# Antibody Fv changes against a bacterial cupin

The target is a bacterial cupin type-2 domain-containing protein.

Target sequence: MKIISLSEYQQFSSEKMKKNNIFQTERFFCDVYCFEPGQEQKGHIHGEQDKVYLVLEGQGTFQVGAEKQVLGPGQGTMAPAGEEHGVKNHTNQRLKVLVFVAPNP

Starting Fv, numbered sequentially along each chain: VH: QVQLEQSGAEVKKPGSSVKVSCKASGPNAVLPNVSWVRQAPGQGLEWMGRILANLGKANYAQKFQGRVTFTADKSTATSYMELRSLKSEDTAVYYCARLVRLSEDIAFLVWGLGTTVTVSS VL: DIVMTQSPLSLPVIPGEPASISCRSSQSLLDGDGDSYLDWYLQKPGQSPQLLIYLASTRASGVPDRFSGSGSGTDFTLTISRVEAEDVGVYYCLQLLQKDHLTFGGGTKLEIK

In silico complex, binder last:
């Protein structure tokens, strides 16, 4: 049994958003995305992968397809394969997002 | 460690077809994606396309569209590349390769040893 | 298609000297996360390609620190600070921005003078 502590996977970068890998198998991976204020993962499309976002701390603007929504702690959304998606930390506080992606490439 | 085992060398006549296999080995081996890359003698690497076995979805480079088919057998962790209407310029080493998630992103960490296909009359 | 152009095609080097290989893409490889999706691979004589660098500048595990990658967007460089005899082979860049349609550069053959 692999047991993790999320506090060990919450590194930030001053230059760009940071992806902190927690779990990985041949079928999926699980990361914590960490965004300093103003950082973003601009809208993009992955035709073969579903991505789940679950907010752990802070608030951000999430895009899935043509829709944008502000999400906070305990809220999440999912970008199905082929849907454009992105995240922006529009606030002046740190944003931490739990991310699942399947399938693993 | 997962390893990719490719089928043996082939000698083929023009106009025929070839089917090369690529099998992941080891306990609980899976092969969720495979890219096929060929290299003609003295030439560079050429990406032919890829297959996502879990989705049954393949994408082919335009040069090979209509001549190549990728298939996958999830129960045996094996992928196949079939190239039809062979010509002498299809003489090459054919590699299978798999994208693997590394600590920061994905890359082609795992490659087969290559399968030499010779097309001659 | 994203066209990848490498230079030079052939690079003769004296052991112990630095080497530099250029790769240029026809489109930006920068994605929305701020990373440039470019890999470097080495194919030693008679071997399958092996990963050296991914995300333009991240060394793969086990790759000596004399190898470094730099650049962003469309212009990328692989640098070897001190070439060793074991570094002989053909170096390829690869774009992975388009996960369903990858393209290699044409290759740079590194040779010992």
């Amino acid at each position: 049994m692999k047991i993790i502590s999320l506090s060990e996977y919450q590194q930030f970068s001053s230059e760009k958003m940071k992806k902190n890998n927690i779990f990985q198998t041949e079928r999926f991976f699980c990361d914590v995305y960490c965004f300093e204020p103003g950082q973003e993962q601009k809208g993009h499309i992955h035709g073969e992968q579903d991505k789940v976002y679950l907010v752990l701390e802070g608030q951000g603007t999430f895009q899935v397809g043509a829709e944008k929504q502000v999400l906070g702690p305990g809220q999440g959304t999912m970008a199905p394969a082929g849907e454009e998606h992105g995240v922006k930390n529009h606030t002046n506080q740190r944003l931490k997002v739990l991310v699942f992606v399947a399938p693993n490439p | 460690q997962v390893q990719l085992e490719q089928s043996g060398a082939e000698v083929k006549k023009p106009g025929s077809s070839v089917k090369v296999s690529c099998k992941a080995s080891g306990p609980n081996a899976v092969l969720p994606n495979v890219s096929w890359v060929r290299q003609a003698p003295g030439q560079g690497l050429e990406w032919m396309g890829r297959i996502l076995a879990n989705l049954g979805k393949a994408n082919y480079a335009q040069k090979f569209q209509g001549r190549v088919t990728f298939t996958a057998d999830k129960s045996t962790a094996t992928s196949y590349m079939e190239l039809r209407s062979l010509k002498s310029e299809d003489t090459a080493v054919y590699y299978c390769a798999r994208l693997v998630r590394l600590s920061e992103d994905i890359a082609f960490l795992v490659w087969g040893l290559g399968t030499t296909v010779t097309v001659s009359s | 298609d994203i066209v990848m152009t490498q230079s030079p095609l052939s690079l003769p080097v004296i052991p112990g000297e630095p080497a530099s290989i250029s790769c240029r893409s026809s489109q930006s490889l920068l994605d929305g996360d701020g990373d440039s999706y470019l890999d470097w691979y080495l194919q030693k004589p008679g071997q399958s390609p092996q990963l050296l660098i991914y995300l333009a500048s991240t060394r793969a595990s086990g790759v000596p620190d004399r190898f470094s990658g730099s650049g962003s967007g469309t212009d990328f460089t692989l640098t070897i600070s001190r070439v060793e005899a074991e570094d002989v082979g053909v170096y390829y860049c690869l774009q992975l921005l388009q996960k369903d349609h990858l393209t290699f550069g044409g290759g740079t053959k590194l040779e010992i003078k």

All structures and binding outcomes here are computer predictions rather than measurements.

## Light-chain CDR-L3 and CDR-L1, with heavy-chain CDR-H3

Trial 1. What does light-chain D100P do in CDR-L3? The parent, meaning the best design so far, is the starting Fv. It cannot be placed reliably on the target, so its contacts are unknown.

Result: Predicted affinity is about the same. Trading an acid for a rigid proline leaves the placement uncertain.

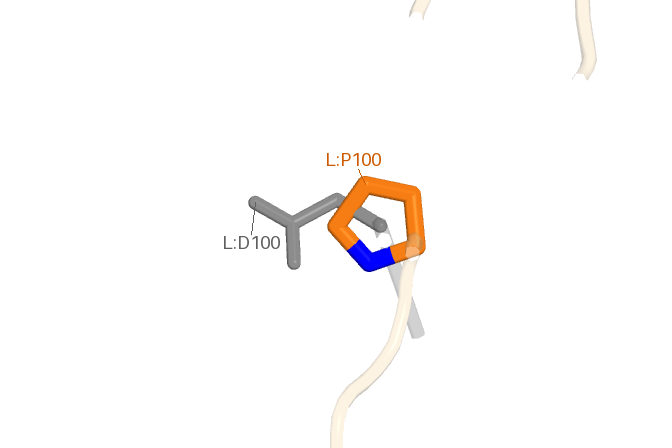
Light-chain D100P, with no target residue near enough to draw; close-ups show old side chains in gray, new ones in orange and target residues in blue. The close-ups each come from a single predicted structure, whose polar contacts are dashed; the text counts only contacts that most of the models share.

Trial 2. What happens when light-chain G32Y puts an aromatic ring on a CDR-L1 glycine with no known partner?

Result: Predicted affinity hardly moves. Tyr32 lies against target Lys42, Gly43 and His44 and forms a backbone-to-backbone hydrogen bond with Lys42. That bond needs no particular side chain, and the packing brings no evident gain.

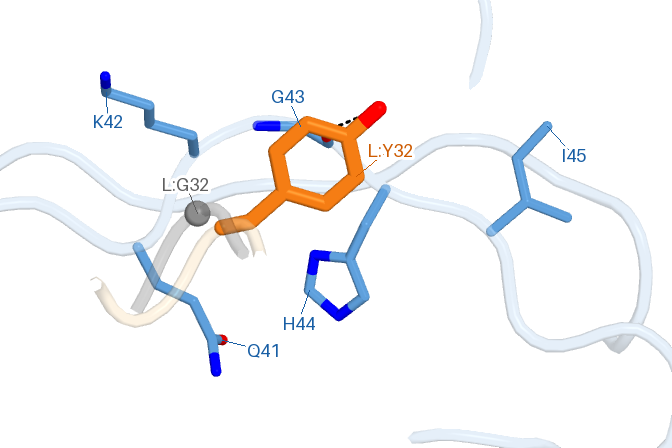
Light-chain G32Y beside target residues Gln41 through Ile45.

Trial 3. How does heavy-chain L109G + light-chain G32P fare? It removes a CDR-H3 side chain and stiffens CDR-L1, at positions with no established contacts.

Result: Predicted affinity stays level with the parent's. The binding mode is unresolved, and the effects of the two changes cannot be separated.

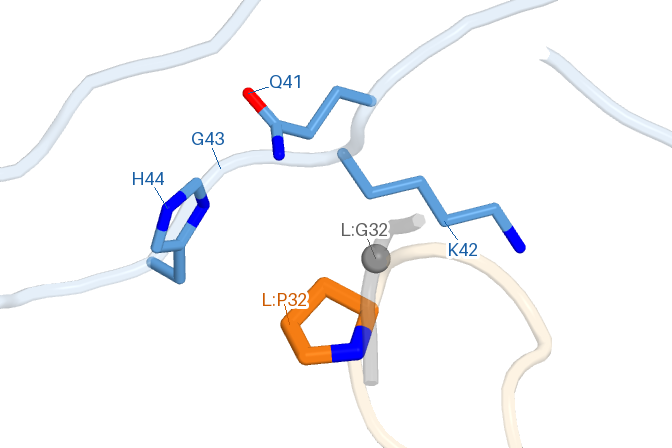
Light-chain G32P with target Gln41, Lys42, Gly43 and His44.

Trial 4. What comes of light-chain D33L, which makes a CDR-L1 aspartate of unknown role hydrophobic?

Result: Predicted affinity is lower. No dependable pose emerges to explain the drop, though the lost negative charge is a candidate.

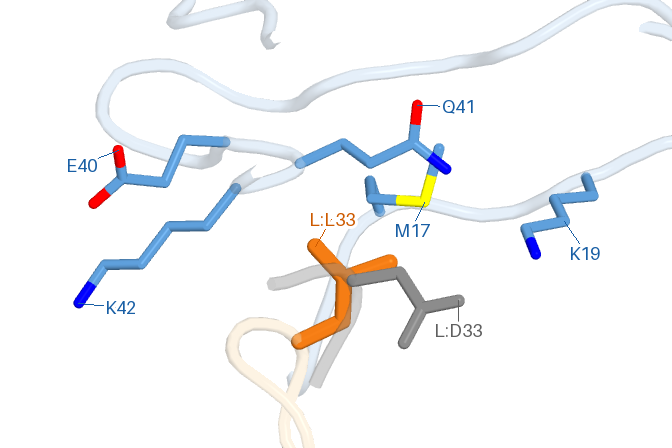
Light-chain D33L near target Met17, Lys19 and Gln41.

Trial 5. What about light-chain D33M, a longer, more flexible replacement for the same aspartate?

Result: Again predicted affinity is lower, with the placement still uncertain. Two differently shaped nonpolar residues both lose ground, suggesting that charge or polarity matters here.

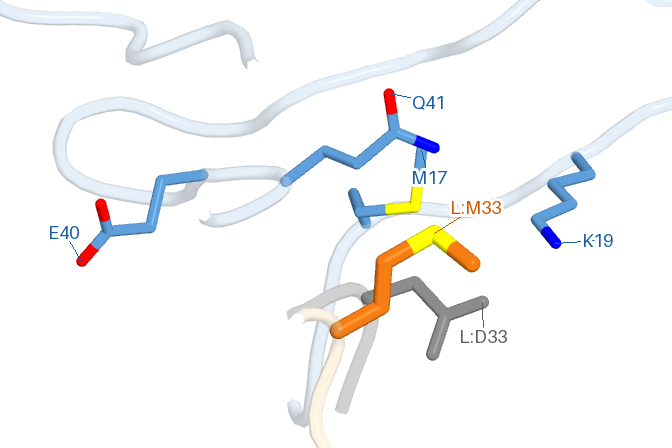
Light-chain D33M near target Met17, Lys19 and Gln41.

## Heavy-chain CDR-H3 and CDR-H2, with light-chain CDR-L1

Trial 6. How does CDR-H3 respond to heavy-chain S103P, which constrains the backbone at a serine with no known contacts?

Result: Predicted affinity is essentially unchanged. Heavy-chain Pro103 makes no lasting contact with the target, which may be why it matters so little.

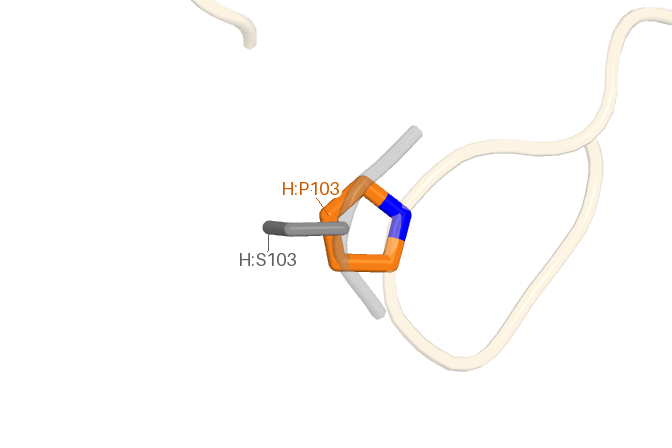
Heavy-chain S103P, with no target residue close enough to draw.

Trial 7. What does heavy-chain N54D do by adding a charge at a CDR-H2 asparagine whose partners are unknown?

Result: There is no real shift in predicted affinity. The similarly sized acid does not settle the Fv into a clear pose.

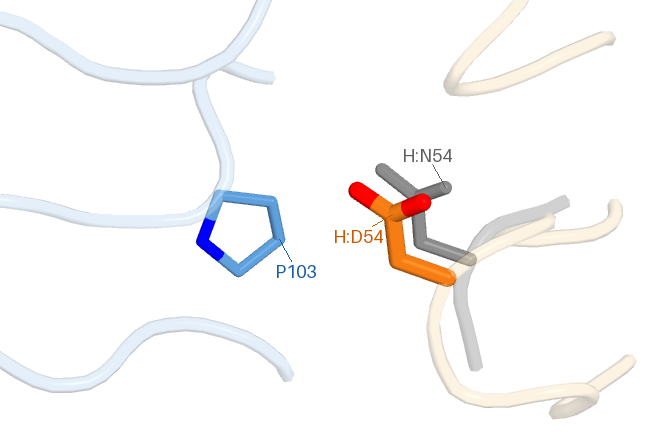
Heavy-chain N54D near target Pro103.

Trial 8. What follows from heavy-chain L102I, which moves the branch point of a CDR-H3 leucine with no assigned contacts?

Result: Predicted affinity holds steady after this conservative swap, and the docking remains uncertain.

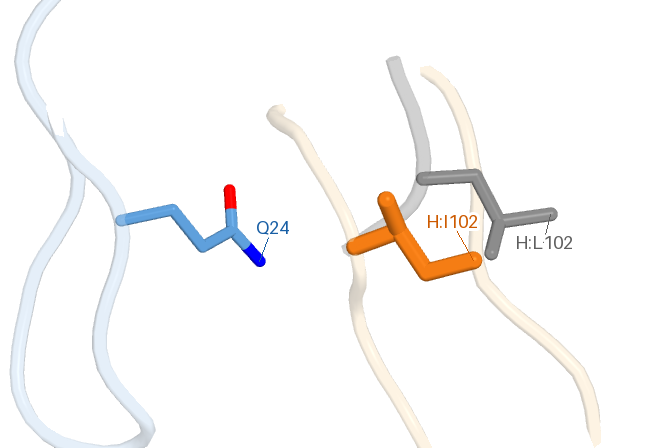
Heavy-chain L102I near target Gln24.

Trial 9. How does heavy-chain L99A + light-chain D33V compare? It trims a CDR-H3 leucine and removes the CDR-L1 acid, neither of which has a known partner.

Result: The pair has lower predicted affinity and no trustworthy pose. This fits the other replacements of light-chain Asp33, but the alanine may also contribute.

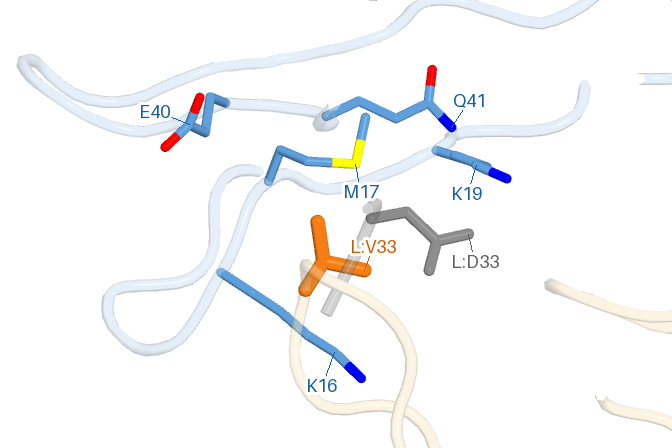
Light-chain D33V near target Lys16, Met17, Lys19 and Gln41.

Trial 10. What is the effect of heavy-chain L52D + S103L? A CDR-H2 leucine becomes acidic and the CDR-H3 serine hydrophobic, both without established contacts.

Result: Predicted affinity comes out lower. With no reliable pose and neither change tested alone, the cause stays open.

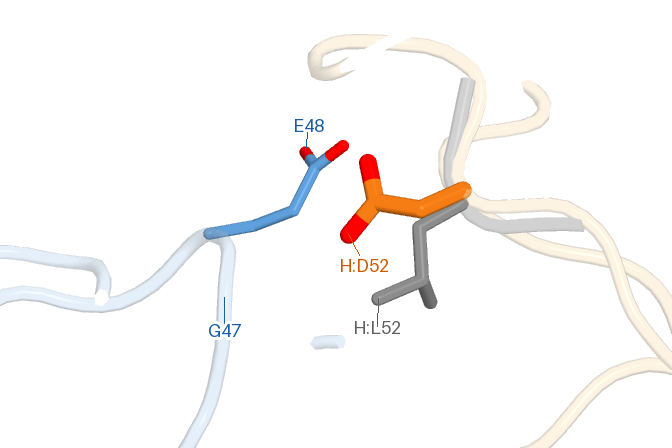
Heavy-chain L52D near target Gly47 and Glu48, with the old binder laid onto the new pose.

Trial 11. What does heavy-chain L102Y do, placing a larger, aromatic residue at the CDR-H3 leucine of trial 8?

Result: Predicted affinity is much like the parent's, and the pose is unresolved. Leucine, isoleucine and tyrosine seem interchangeable here, at least in this parent.

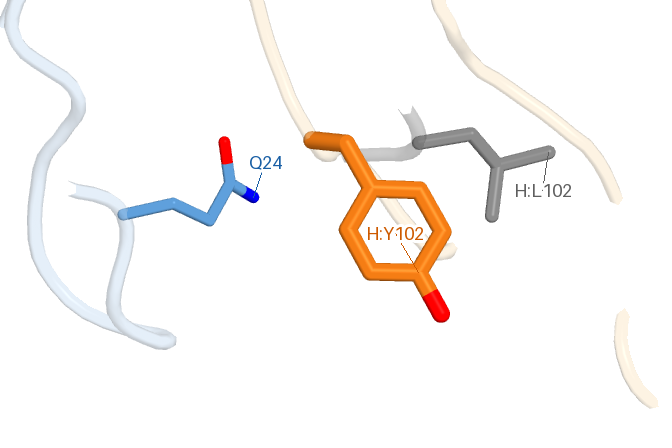
Heavy-chain L102Y near target Gln24.

## Heavy-chain CDR-H1 and light-chain CDR-L3

Trial 12. How does heavy-chain V34I + light-chain K99Y fare? It enlarges a CDR-H1 valine and makes a CDR-L3 lysine aromatic, and neither old residue has known contacts.

Result: Predicted affinity is higher, and this design becomes the parent. Light-chain Tyr99 rests against target His46 and the C-terminal Pro105, while heavy-chain Ile34 has no persistent target contact. Tyrosine plausibly suits these two ring-shaped neighbors, but isoleucine could help indirectly, so the credit belongs to the pair.

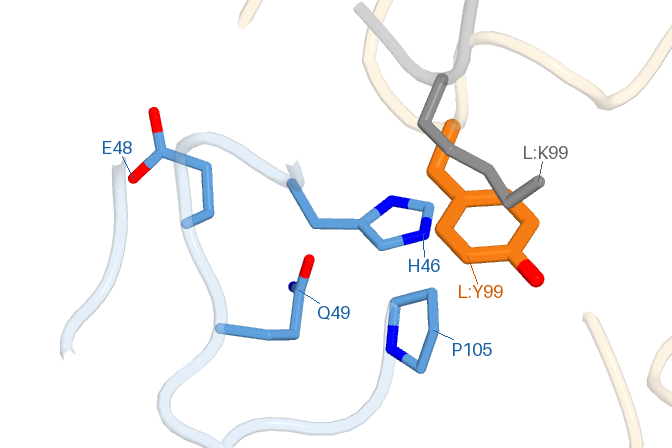
Light-chain K99Y with target His46, Glu48, Gln49 and Pro105.

## Heavy-chain CDR-H3 and CDR-H2

Trial 13. What does heavy-chain L99F do in CDR-H3, where the leucine only grazes target Pro105?

Result: Higher predicted affinity makes this the new parent. Phe99 also just brushes Pro105, so its own contact does not explain the gain. Heavy-chain Glu104 now packs against target Lys18, suggesting that the larger ring may adjust how the loop sits.

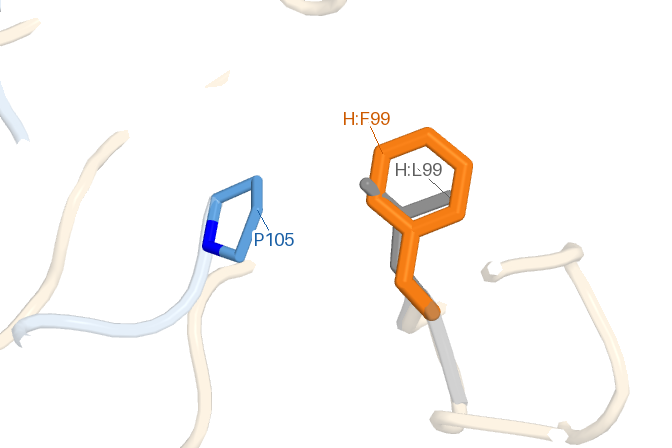
Heavy-chain L99F beside target Pro105.

Trial 14. What happens with heavy-chain V100D, at a CDR-H3 valine in slight contact with target Gln24?

Result: Predicted affinity is far lower, and the Fv loses its defined pose. So light a contact hardly accounts for that. The valine may support the loop's shape, or a charge may be costly in this spot.

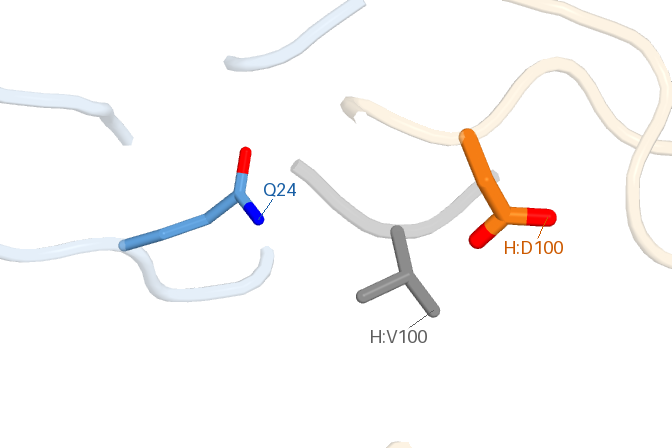
Heavy-chain V100D near target Gln24.

Trial 15. How does heavy-chain R98Y fare, replacing a CDR-H3 arginine that forms a salt bridge with Glu26 in a target loop?

Result: Predicted affinity is lower, so the arginine stays. Tyr98 keeps no steady hold on the target. Heavy-chain Leu52 and Lys57 lose their packing on target Glu48, and light-chain Asp33 leaves target Gln41. Heavy-chain Asn33, Asn54 and Arg101 gain contacts with target Pro105, Arg27 and Gln24 respectively, but these apparently cannot compensate. The charge pair probably helps anchor the Fv.

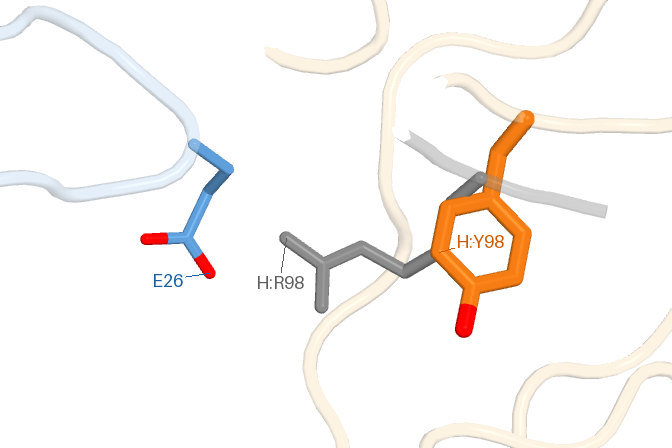
Heavy-chain R98Y with target Glu26.

Trial 16. What comes of heavy-chain L55M, at a CDR-H2 leucine that skims target Glu48 and Pro103?

Result: Predicted affinity is about equal, and the parent stays. Methionine touches the same residues just as lightly, so this looks like a peripheral site that accepts either hydrophobic side chain.

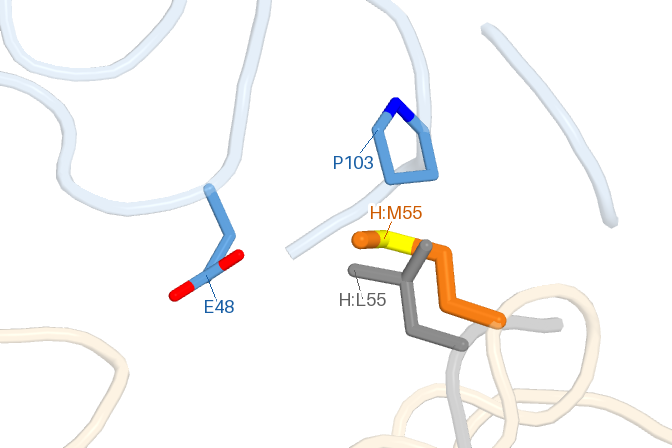
Heavy-chain L55M with target Glu48 and Pro103.

Trial 17. What does heavy-chain I106W do in CDR-H3, where the isoleucine packs against target Pro105?

Result: Predicted affinity is far higher, and the change is kept. Trp106 retains Pro105 and also reaches target Gln24, Phe29 and Asn104. Its broad ring likely fills space between the strand residues and the C-terminus that isoleucine cannot span. Heavy-chain Asn33, Asn54 and Arg101 gain packing on target Pro105, Arg27 and Asn21 respectively, although Arg101 gives up a backbone hydrogen bond with Gln24.

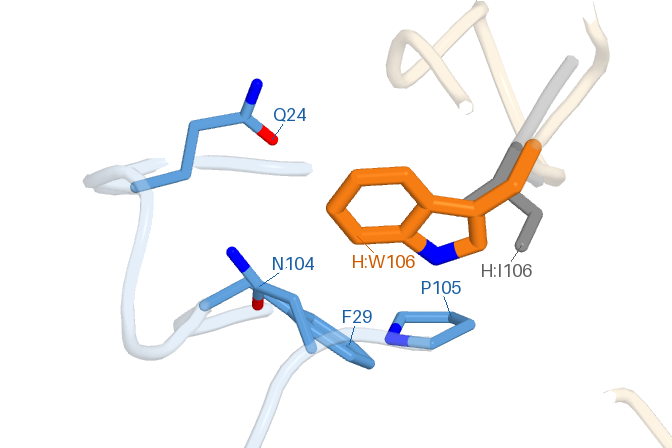
Heavy-chain I106W with target Gln24, Phe29, Asn104 and Pro105.

## The whole interface

The best design carries heavy-chain V34I + L99F + I106W and light-chain K99Y. Its predicted affinity is far higher than the starting Fv's, and its interface is modelled with confidence.

Final sequence: VH: QVQLEQSGAEVKKPGSSVKVSCKASGPNAVLPNISWVRQAPGQGLEWMGRILANLGKANYAQKFQGRVTFTADKSTATSYMELRSLKSEDTAVYYCARFVRLSEDWAFLVWGLGTTVTVSS VL: DIVMTQSPLSLPVIPGEPASISCRSSQSLLDGDGDSYLDWYLQKPGQSPQLLIYLASTRASGVPDRFSGSGSGTDFTLTISRVEAEDVGVYYCLQLLQYDHLTFGGGTKLEIK

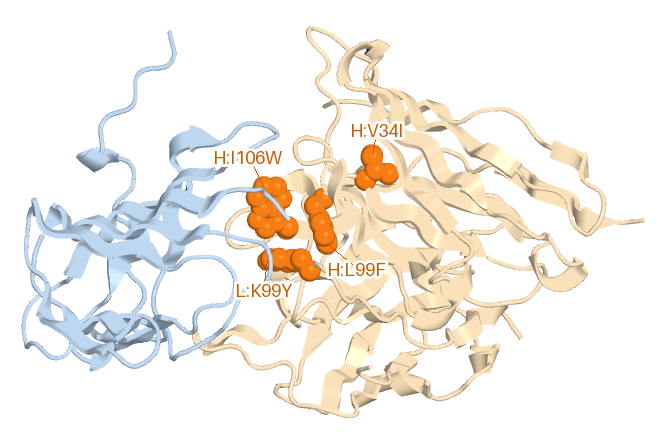
The final complex, with the target pale blue, the binder pale orange and side chains that differ from the start as orange spheres.

What does this target want from a binder? The predictions favor aromatic side chains around its C-terminal Pro105. Heavy-chain Trp106 has the clearest support, spanning from there to target Gln24 and Phe29. Heavy-chain Phe99 and light-chain Tyr99 also pack on the proline, though the tyrosine is only tested alongside heavy-chain Ile34.

Around that cluster, the predictions favor complementary charges. Heavy-chain Arg98 pairs with target Glu26, and light-chain Asp33 with target Lys19, which may explain why every nonpolar replacement of that aspartate fares worse. Other salt bridges, untested by any change, join heavy-chain Lys57, Arg101 and Glu104 to target Glu48, Asp31 and Lys18 respectively, and light-chain Asp35 to target Lys16.

The predictions argue against removing the charge of heavy-chain Arg98 or light-chain Asp33, and most strongly against an acid in place of heavy-chain Val100. They also disfavor heavy-chain L52D + S103L, perhaps because Leu52 packs against the acidic target Glu48 in the final model.